The target is a bacterial HTH hxlR-type domain-containing protein.

Target sequence: MEAAISLIDGKWKCVILWHLFNEGTLRFNEIRKRVPSITQRMLTNQLRELEQDGIIHREVYPQVPPKVEYCLTDLGQSLEKILFALKQWGDAHIDQFGKLTLVDGHSNP

Starting binder sequence: SLLAELGATLAIAVRSSGGVRRRLLRRAKRISRRALAQEARKRNLSDRQVRASTRLLDAFFRMMFHQ

Computed backbone of the complex, before any changes:
């Protein structure tokens, strides 16, 4: 149970980060729409952990109502470079729950 | 550089099969971890940040190349 939960937690973080890699900066509900299978409670927890780990930055703009956005930190951008190299050669695709899915073999266009 | 070495290793791995592919993917994983370690040293990351980043890197590898 714990091992399966740990793998699921890592998958959600990977999916969230992939959207931030591609989109740059997103609000909470924008992330939720891109990962429709995640619950609001799980997304909140995952974003908090990513922020505590220094991988994403949560920006609050002082306005009414407050605007809250998420983007990559410098550490998160370093991970993006490594993961982007993996994607370019591994033919990876994000699929169900936004997670990466490896496509069989290398294909021509 | 480590990113260039990673790319070269993956380029061969995607054209390989069986044990050769598995060996090349294990090598790619080691190169990726070294690249992360290099970034961690440049930024003076805490042990927690290094472990969290490593877990994410490993998760990406499992998602991309596991089944």
């Amino acid at each position: 149970m714990e091992a399966a939960i740990s793998l699921i937690d890592g998958k959600w973080k990977c999916v969230i980060l992939w959207h931030l890699f591609n989109e740059g900066t997103l609000r909470f509900n924008e992330i939720r729409k891109r990962v429709p299978s995640i619950t609001q409670r799980m997304l909140t927890n995952q974003l908090r952990e990513l922020e505590q780990d220094g991988i994403i930055h949560r920006e609050v703009y002082p306005q009414v109502p407050p605007k809250v956005e998420y983007c990559l930190t410098d550490l998160g951008q370093s991970l993006e470079k490594i993961l982007f190299a993996l994607k370019q050669w591994g033919d990876a695709h994000i699929d169900q729950f936004g997670k990466l899915t490896l496509v069989d073999g290398h294909s021509n266009p | 550089s480590l990113l260039a070495e990673l790319g070269a290793t993956l380029a061969i791995a995607v054209r390989s099969s069986g044990g050769v592919r598995r060996r090349l993917l294990r090598r790619a994983k080691r190169i990726s971890r070294r690249a992360l370690a290099q970034e961690a040293r440049k930024r003076n990351l805490s042990d927690r940040q290094v472990r969290a980043s490593t877990r994410l890197l490993d998760a990406f590898f499992r998602m991309m190349f596991h089944q």

Every structure and binding outcome here comes from computation, not measurement.

## Round 1

In the starting binder, A59 rests against target G10, R62 against target L7, and F65 against target G90 and L102. What does the binder change A59Q+R62Y+F65Y do to target engagement?

Prediction: Probably weaker engagement. Q59 hydrogen-bonds to the backbone of target S6 and reaches L7, but neither tyrosine settles against the target. The lost packing may outweigh the new bond. The starting design remains the incumbent, the best so far.

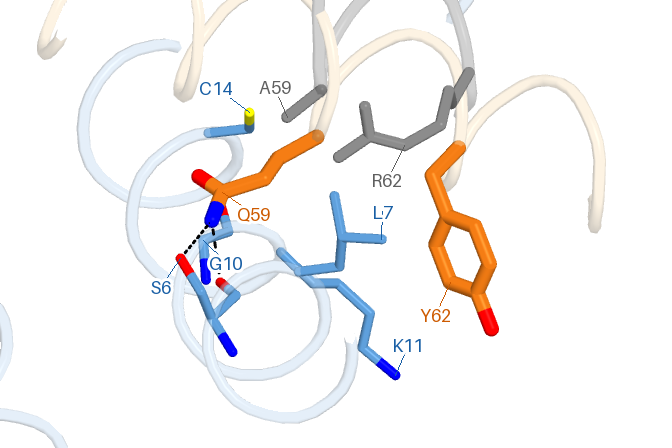
A59Q and R62Y near target S6, L7 and G10, with old side chains gray, new ones orange and target residues blue. In every panel, a dashed line is a polar contact in that particular model; the discussion ignores those that don't recur across predictions.

## Round 2

Binder L3 touches target I82, L36 grazes target L79 and I82, and F60 lies against target C14, W18 and L83. Say whether L3H+L36K+F60L raises binding.

Prediction: It doesn't; computed binding falls sharply, and no reliable complex emerges. Putting polar groups beside greasy residues and shrinking an aromatic side chain could both be costly.

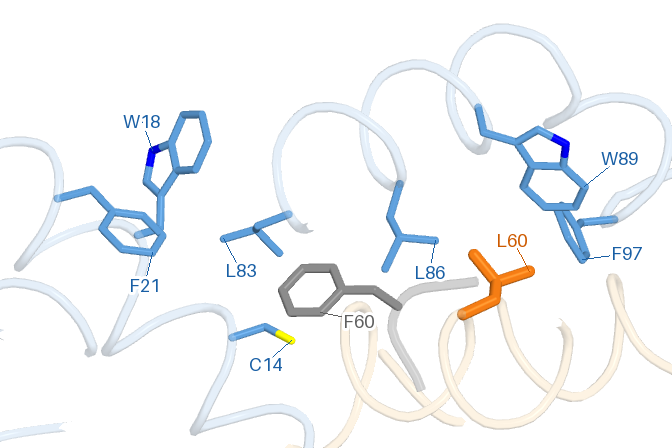
F60L with target C14, W18 and L83.

## Round 3

Binder A11 meets target W89, E39 hydrogen-bonds to target S78, and M64 contacts target L86, K87 and L100. True or false: A11Y+E39Y+M64I would boost affinity.

Prediction: False; predicted affinity stays about level, so the incumbent stands. Y11 keeps target W89, Y39 lies along target L75 and S78 while bonding to the D74 backbone, and I64 moves to target I94. These exchanges may roughly cancel.

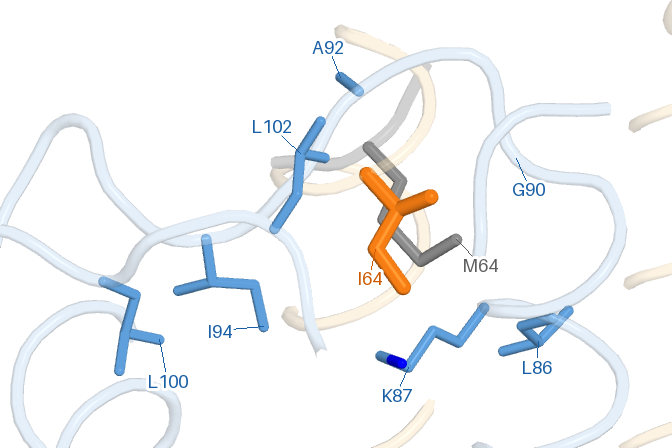
M64I among target L86, K87, I94 and L100.

## Round 4

Binder L3 touches target I82, E39 bonds to target S78, and R43 bonds to target S78 and forms a salt bridge with D74. Should L3A+E39F+R43H bind worse than the incumbent?

Prediction: Yes, it is expected to bind worse. The binder shifts, and although F39 covers target L75 and S78, A3 and H43 lose touch. Histidine is shorter than arginine and mostly uncharged, making it a plausible poor substitute beside aspartate.

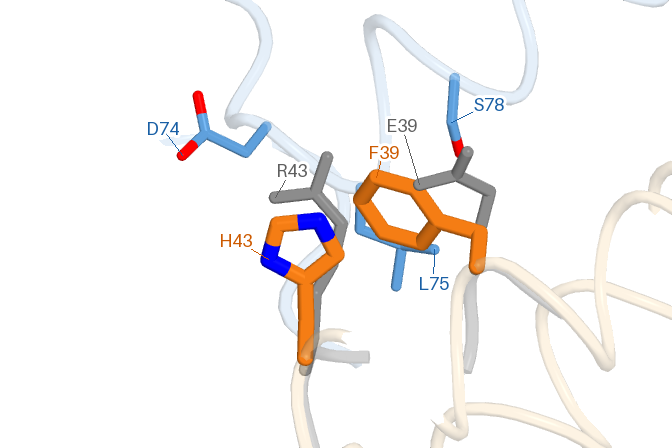
E39F and R43H beside target D74, L75 and S78.

## Round 5

Binder L3 sits against target I82 and R62 against target L7, while A8 has no lasting partner. Is L3I+A8Q+R62Y a poorer binder than the incumbent?

Prediction: No, it is modelled as a better binder and becomes the incumbent. I3 spans target K81 and I82, Y62 keeps target L7, and Q8 stays free. Elsewhere, binder R21 gains a salt bridge to target D91. Adjusted packing may help, but no single mutation earns the credit; R62Y also featured in round 1's loss.

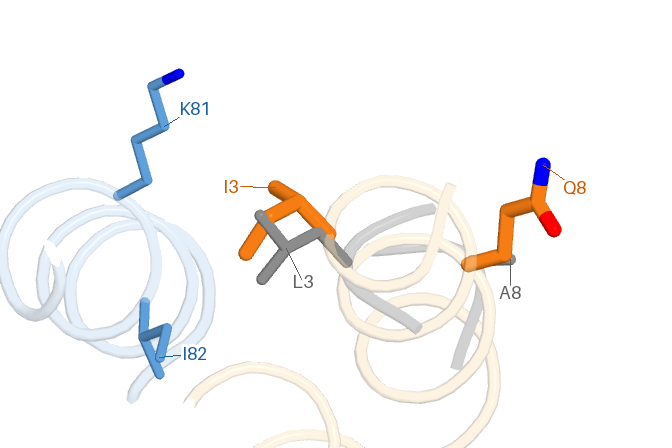
L3I and A8Q, with target K81 and I82.

## Round 6

In the new incumbent, binder K42 and A59 make no stable contact, and F65 lies against target L86, W89 and G90. Consider K42L+A59Q+F65Y. Does it raise, lower or preserve binding?

Prediction: It roughly preserves computed binding and is not kept. Q59 reaches target L7, G10 and C14, Y65 bonds to the backbone of target L86 and G90, and L42 stays free. Losses elsewhere, including binder R21's salt bridge, may offset these gains.

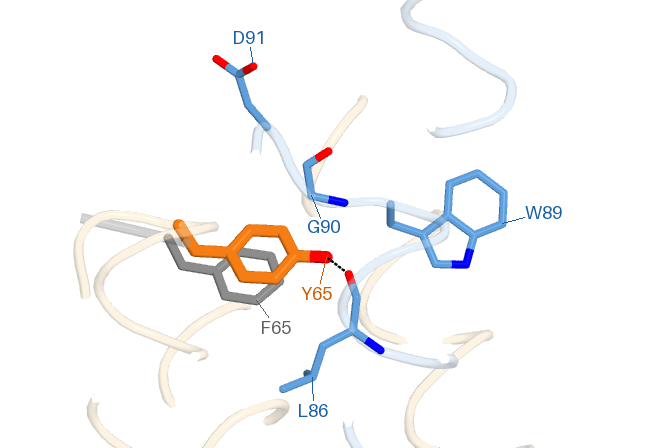
F65Y near target L86, W89 and G90.

## Round 7

Binder R21 pairs with target D91, whereas I12 and S17 have no regular partners. Predict the consequence of I12E+S17R+R21A for target engagement.

Prediction: Probably much weaker engagement. None of the new residues holds the target, and binder F60 and M63 lose target I94. The salt bridge also vanished in round 6 at little net cost, so it seems an incomplete explanation. The added charges might disturb the binder itself.

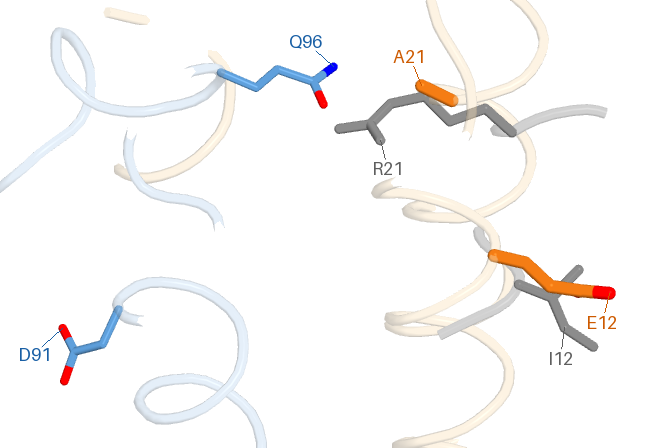
R21A and I12E, with target D91 and Q96.

## Round 8

Binder A35 touches target I82, D58 has no steady partner, and F65 rests against target L86, W89 and G90. Say whether A35L+D58L+F65Y raises binding.

Prediction: It does, by a large computed margin, and this variant becomes the incumbent. The binder repositions, bringing its I3 and A4 onto target W89. L35 keeps target I82, and L58 stays free. Y65 lies against target G90, I94 and F97 and hydrogen-bonds to D91 and the K87 backbone.

Tyrosine's ring and hydroxyl suit this mix of greasy and polar partners. Yet F65Y accompanied no gain in rounds 1 and 6, so any benefit probably depends on the other mutations or the new pose.

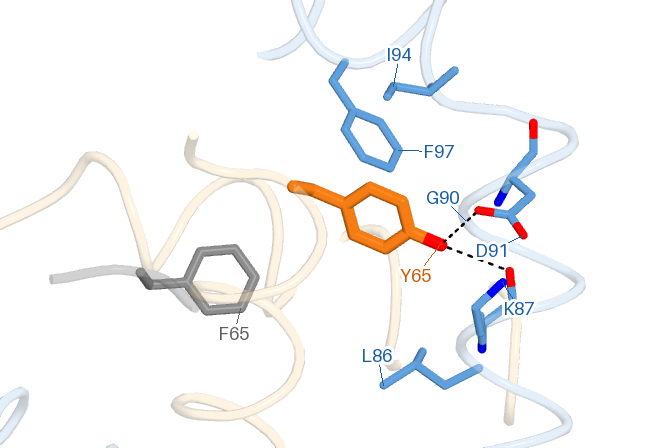
F65Y near target K87, D91, I94 and F97, with the old binder laid onto the new pose.

## Round 9

Binder G7 now skims target L86 and W89, L36 contacts target L75, S78 and I82, and F60 nestles among target C14, L17, F21 and L83. True or false: G7L+L36M+F60L would boost affinity.

Prediction: False; predicted affinity drops steeply. L7 meets target L86, W89 and G90, M36 retains only I82, and L60 trades target L17 for L79. Leucine may crowd position 7 and underfill the space at 60. Round 2 fits the latter idea, though neither round isolates F60L.

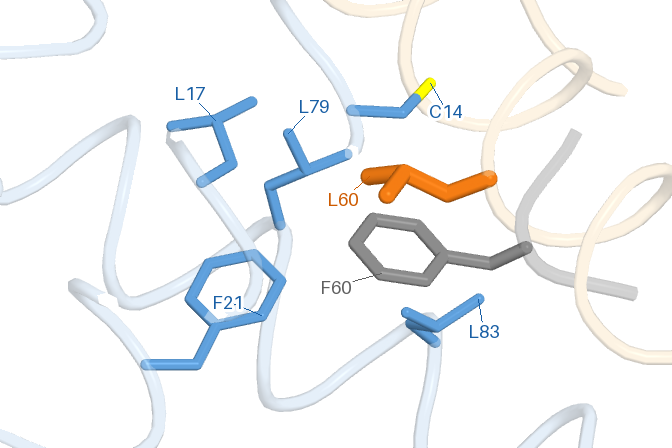
F60L among target C14, L17, F21, L79 and L83.

## Round 10

Binder L6 brushes target I82 and L86, R15 bonds to the backbone of target F97 and L100, and Y65 bonds to target K87 and D91 beside I94 and F97. Should L6A+R15K+Y65R bind worse than the incumbent?

Prediction: Yes, it is expected to bind far worse, with no trustworthy placement on the target. Arginine could in principle pair with target D91, but it probably cannot replace the ring's packing. The other mutations may contribute.

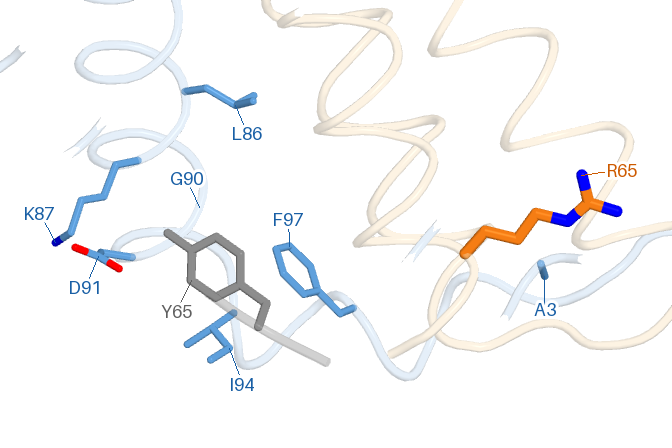
Y65R near target D91, I94 and F97, with the variant laid onto the earlier design's pose.

## Round 11

Binder R43 forms a salt bridge with target D74, S53 grazes target I55, L75 and L79, and Y65 occupies its site by target D91. Is R43Q+S53L+Y65N a poorer binder?

Prediction: Yes, a much poorer one as modelled. L53 fits more closely against the same neighbors, but Q43 loses target D74 and N65 only brushes target I94. Added hydrophobic contact apparently cannot make up for losing both the charge and the ring.

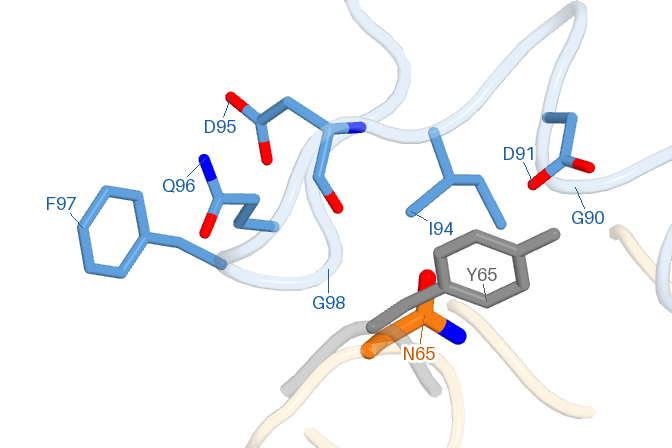
Y65N near target G90, D91, I94 and F97.

## Round 12

Binder L6 lightly touches target I82 and L86, I12 contacts target L100 and L102, and E39 lies along target S78 and K81. Does L6Q+I12L+E39D raise, lower or preserve binding?

Prediction: It approximately preserves computed binding, leaving the incumbent in place. Q6 meets target L86, L12 switches to target F97, and D39 bonds to target S78 and pairs with K81. The shorter acid suits these polar neighbors, but binder R15 loses its bond to target L100, perhaps balancing the gain.

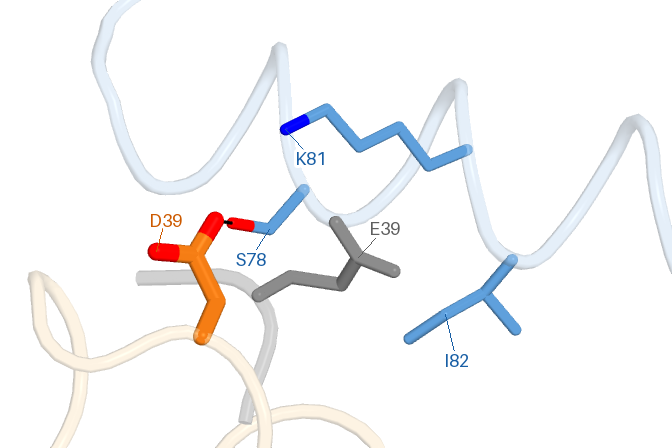
E39D beside target S78 and K81.

## Round 13

Binder I3 contacts target A85 and W89, L45 skims target L75, and L56 sits among target K13, L17, I55 and L79. How does I3W+L45M+L56Y affect target engagement?

Prediction: Probably far weaker engagement, with no dependable complex. Tyrosine may be too bulky and polar for the mostly aliphatic space around position 56, and tryptophan could crowd position 3.

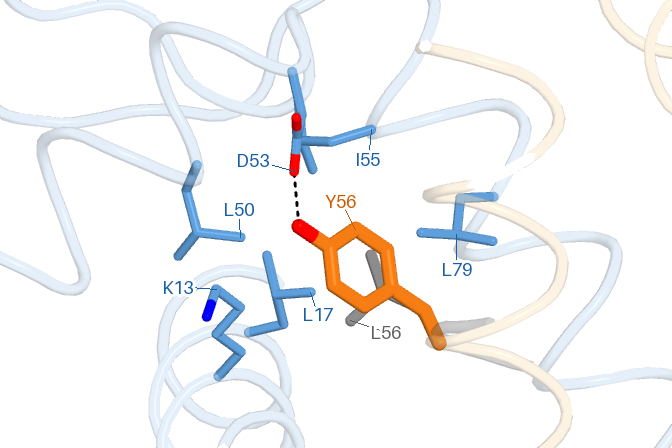
L56Y among target K13, L17, I55 and L79.

## Round 14

Binder I12 touches target L100 and L102, Q49 touches target L75, and A52 touches target D53. Say whether I12S+Q49Y+A52G raises binding.

Prediction: It doesn't; computed binding is essentially flat, and the variant is set aside. S12 loses contact and G52 keeps little, while Y49 lies against target I55 and L75 and bonds to the L75 backbone. Either the tyrosine compensates or the lost contacts matter little.

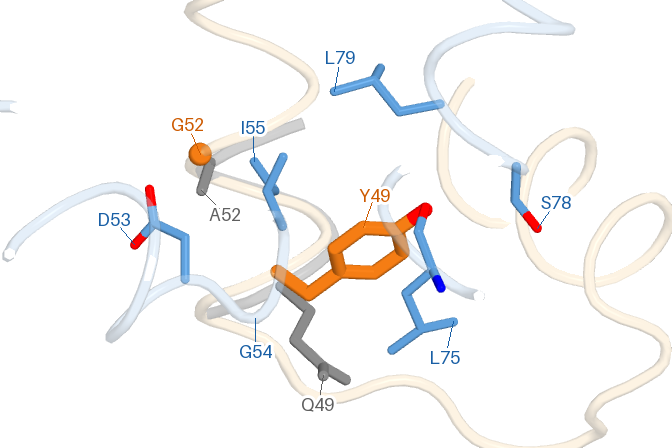
Q49Y and A52G near target D53, I55 and L75.

## Round 15

Binder L10 grazes target L86, L56 fills the space by target L17, I55 and L79, and Y62 rests against target L7. True or false: L10I+L56T+Y62R would boost affinity.

Prediction: False; predicted affinity plunges, and the binder finds no convincing position. Threonine is smaller and more polar than leucine. Together with round 13, this suggests that position 56 needs a close hydrophobic fit, though accompanying mutations cloud both results.

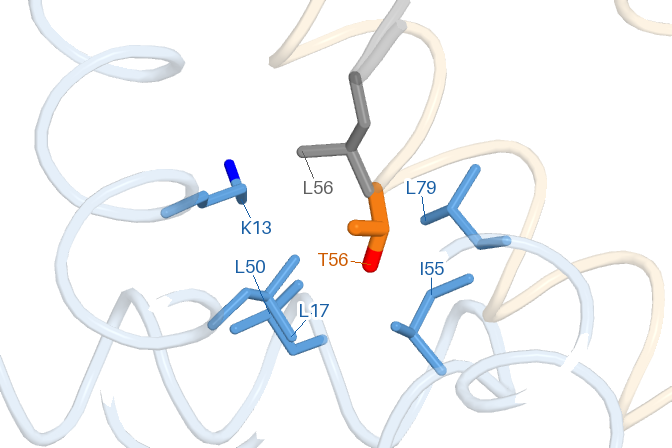
L56T near target L17, I55 and L79, with the variant laid onto the earlier design's pose.

## Round 16

Binder Q8 lies against target W89, while L24 and N44 have no consistent target partners. Should Q8A+L24M+N44G bind worse than the incumbent?

Prediction: Yes, it is expected to bind worse. A8 touches target W89 and F97, and M24 and G44 remain free. Binder I12 and R15 lose target L100, but round 14 tolerated that, so the contacts do not clearly explain the decline.

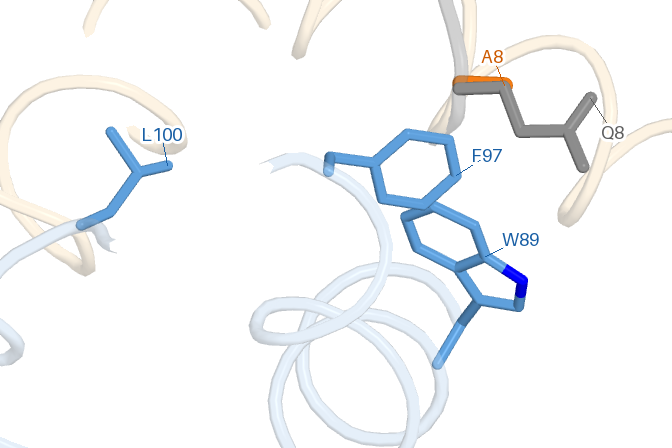
Q8A with target W89, F97 and L100.

## Round 17

Binder G7 skims target L86 and W89, Q8 contacts target W89, and R15 bonds to the backbone of target F97 and L100. Is G7S+Q8M+R15H a poorer binder?

Prediction: Yes, it is modelled as poorer. S7 meets target W89, M8 hardly does, and H15 loses contact. Binder F61 also leaves target L86 and W89. Histidine may lack the reach for the backbone bonds, and serine may disturb nearby packing.

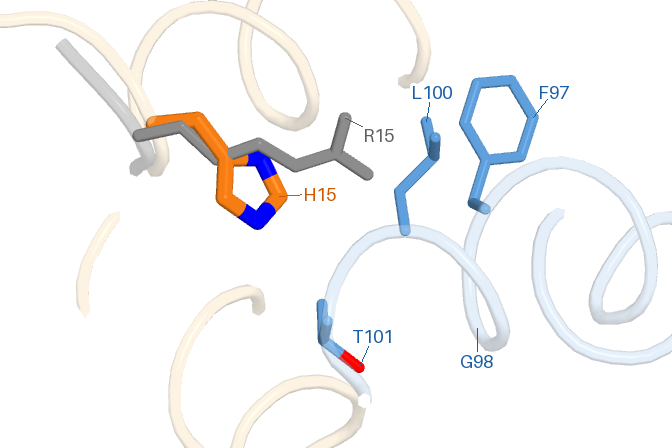
R15H near target F97 and L100.

## Round 18

Binder R43 pairs with target D74, L57 contacts target L79, I82 and L83, and F60 lies among target C14, L17, F21 and L83. Consider R43G+L57K+F60D. Does it raise, lower or preserve binding?

Prediction: It lowers computed binding greatly, and no credible complex forms. Burying lysine and aspartate against hydrophobic residues would cost them their hydration, while glycine cannot form the salt bridge.

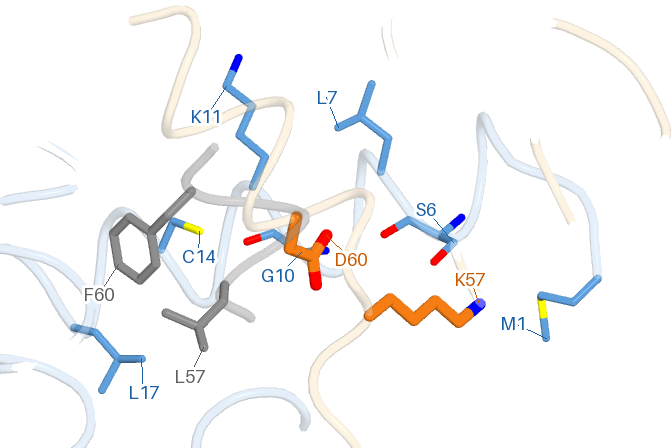
F60D and L57K, with target G10, C14 and L17, the variant laid onto the earlier design's pose.

## What the target wants

The best design is the round 8 incumbent, carrying L3I+A8Q+A35L+D58L+R62Y+F65Y. It is predicted to bind far better than the start, with a confidently modelled interface.

Final binder sequence: SLIAELGQTLAIAVRSSGGVRRRLLRRAKRISRRLLAQEARKRNLSDRQVRASTRLLLAFFYMMYHQ

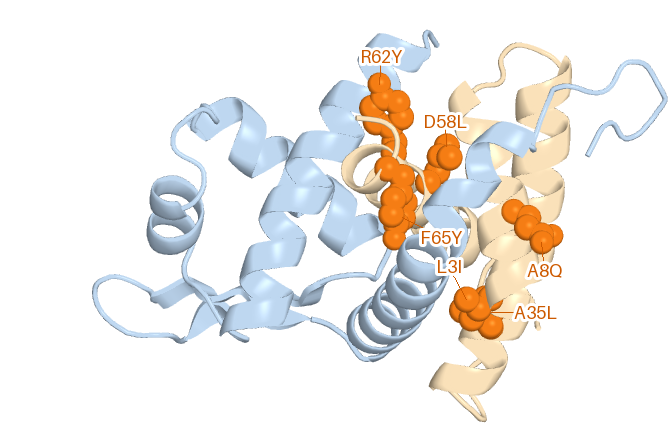
The final complex, with the target pale blue, the binder pale orange and side chains that differ from the start as orange spheres.

Because mutations came in groups, preferences at single positions are inferences. The predictions favor a hydrophobic face on the binder's third helix: leucines at 56 and 57 against target L17, I55, L79 and I82, and phenylalanines at 60 and 61 against target C14, F21, L83 and W89. In the final pose they favor tyrosine at 65, with its ring by target I94 and F97 and hydrogen bonds to D91.

Around this core, the favored design places I3, A4 and Q8 against target W89, and L35 and L36 against target I82. Its R43 and R48 pair with target D74 and D53, and R15 reaches the target backbone at F97. Binder positions 12, 39 and 49 appear more forgiving.

The predictions argue against charges in the hydrophobic core, a smaller residue at 60, a bulkier or polar one at 56, enlarging the binder's G7, and giving up its R43 or the ring at 65.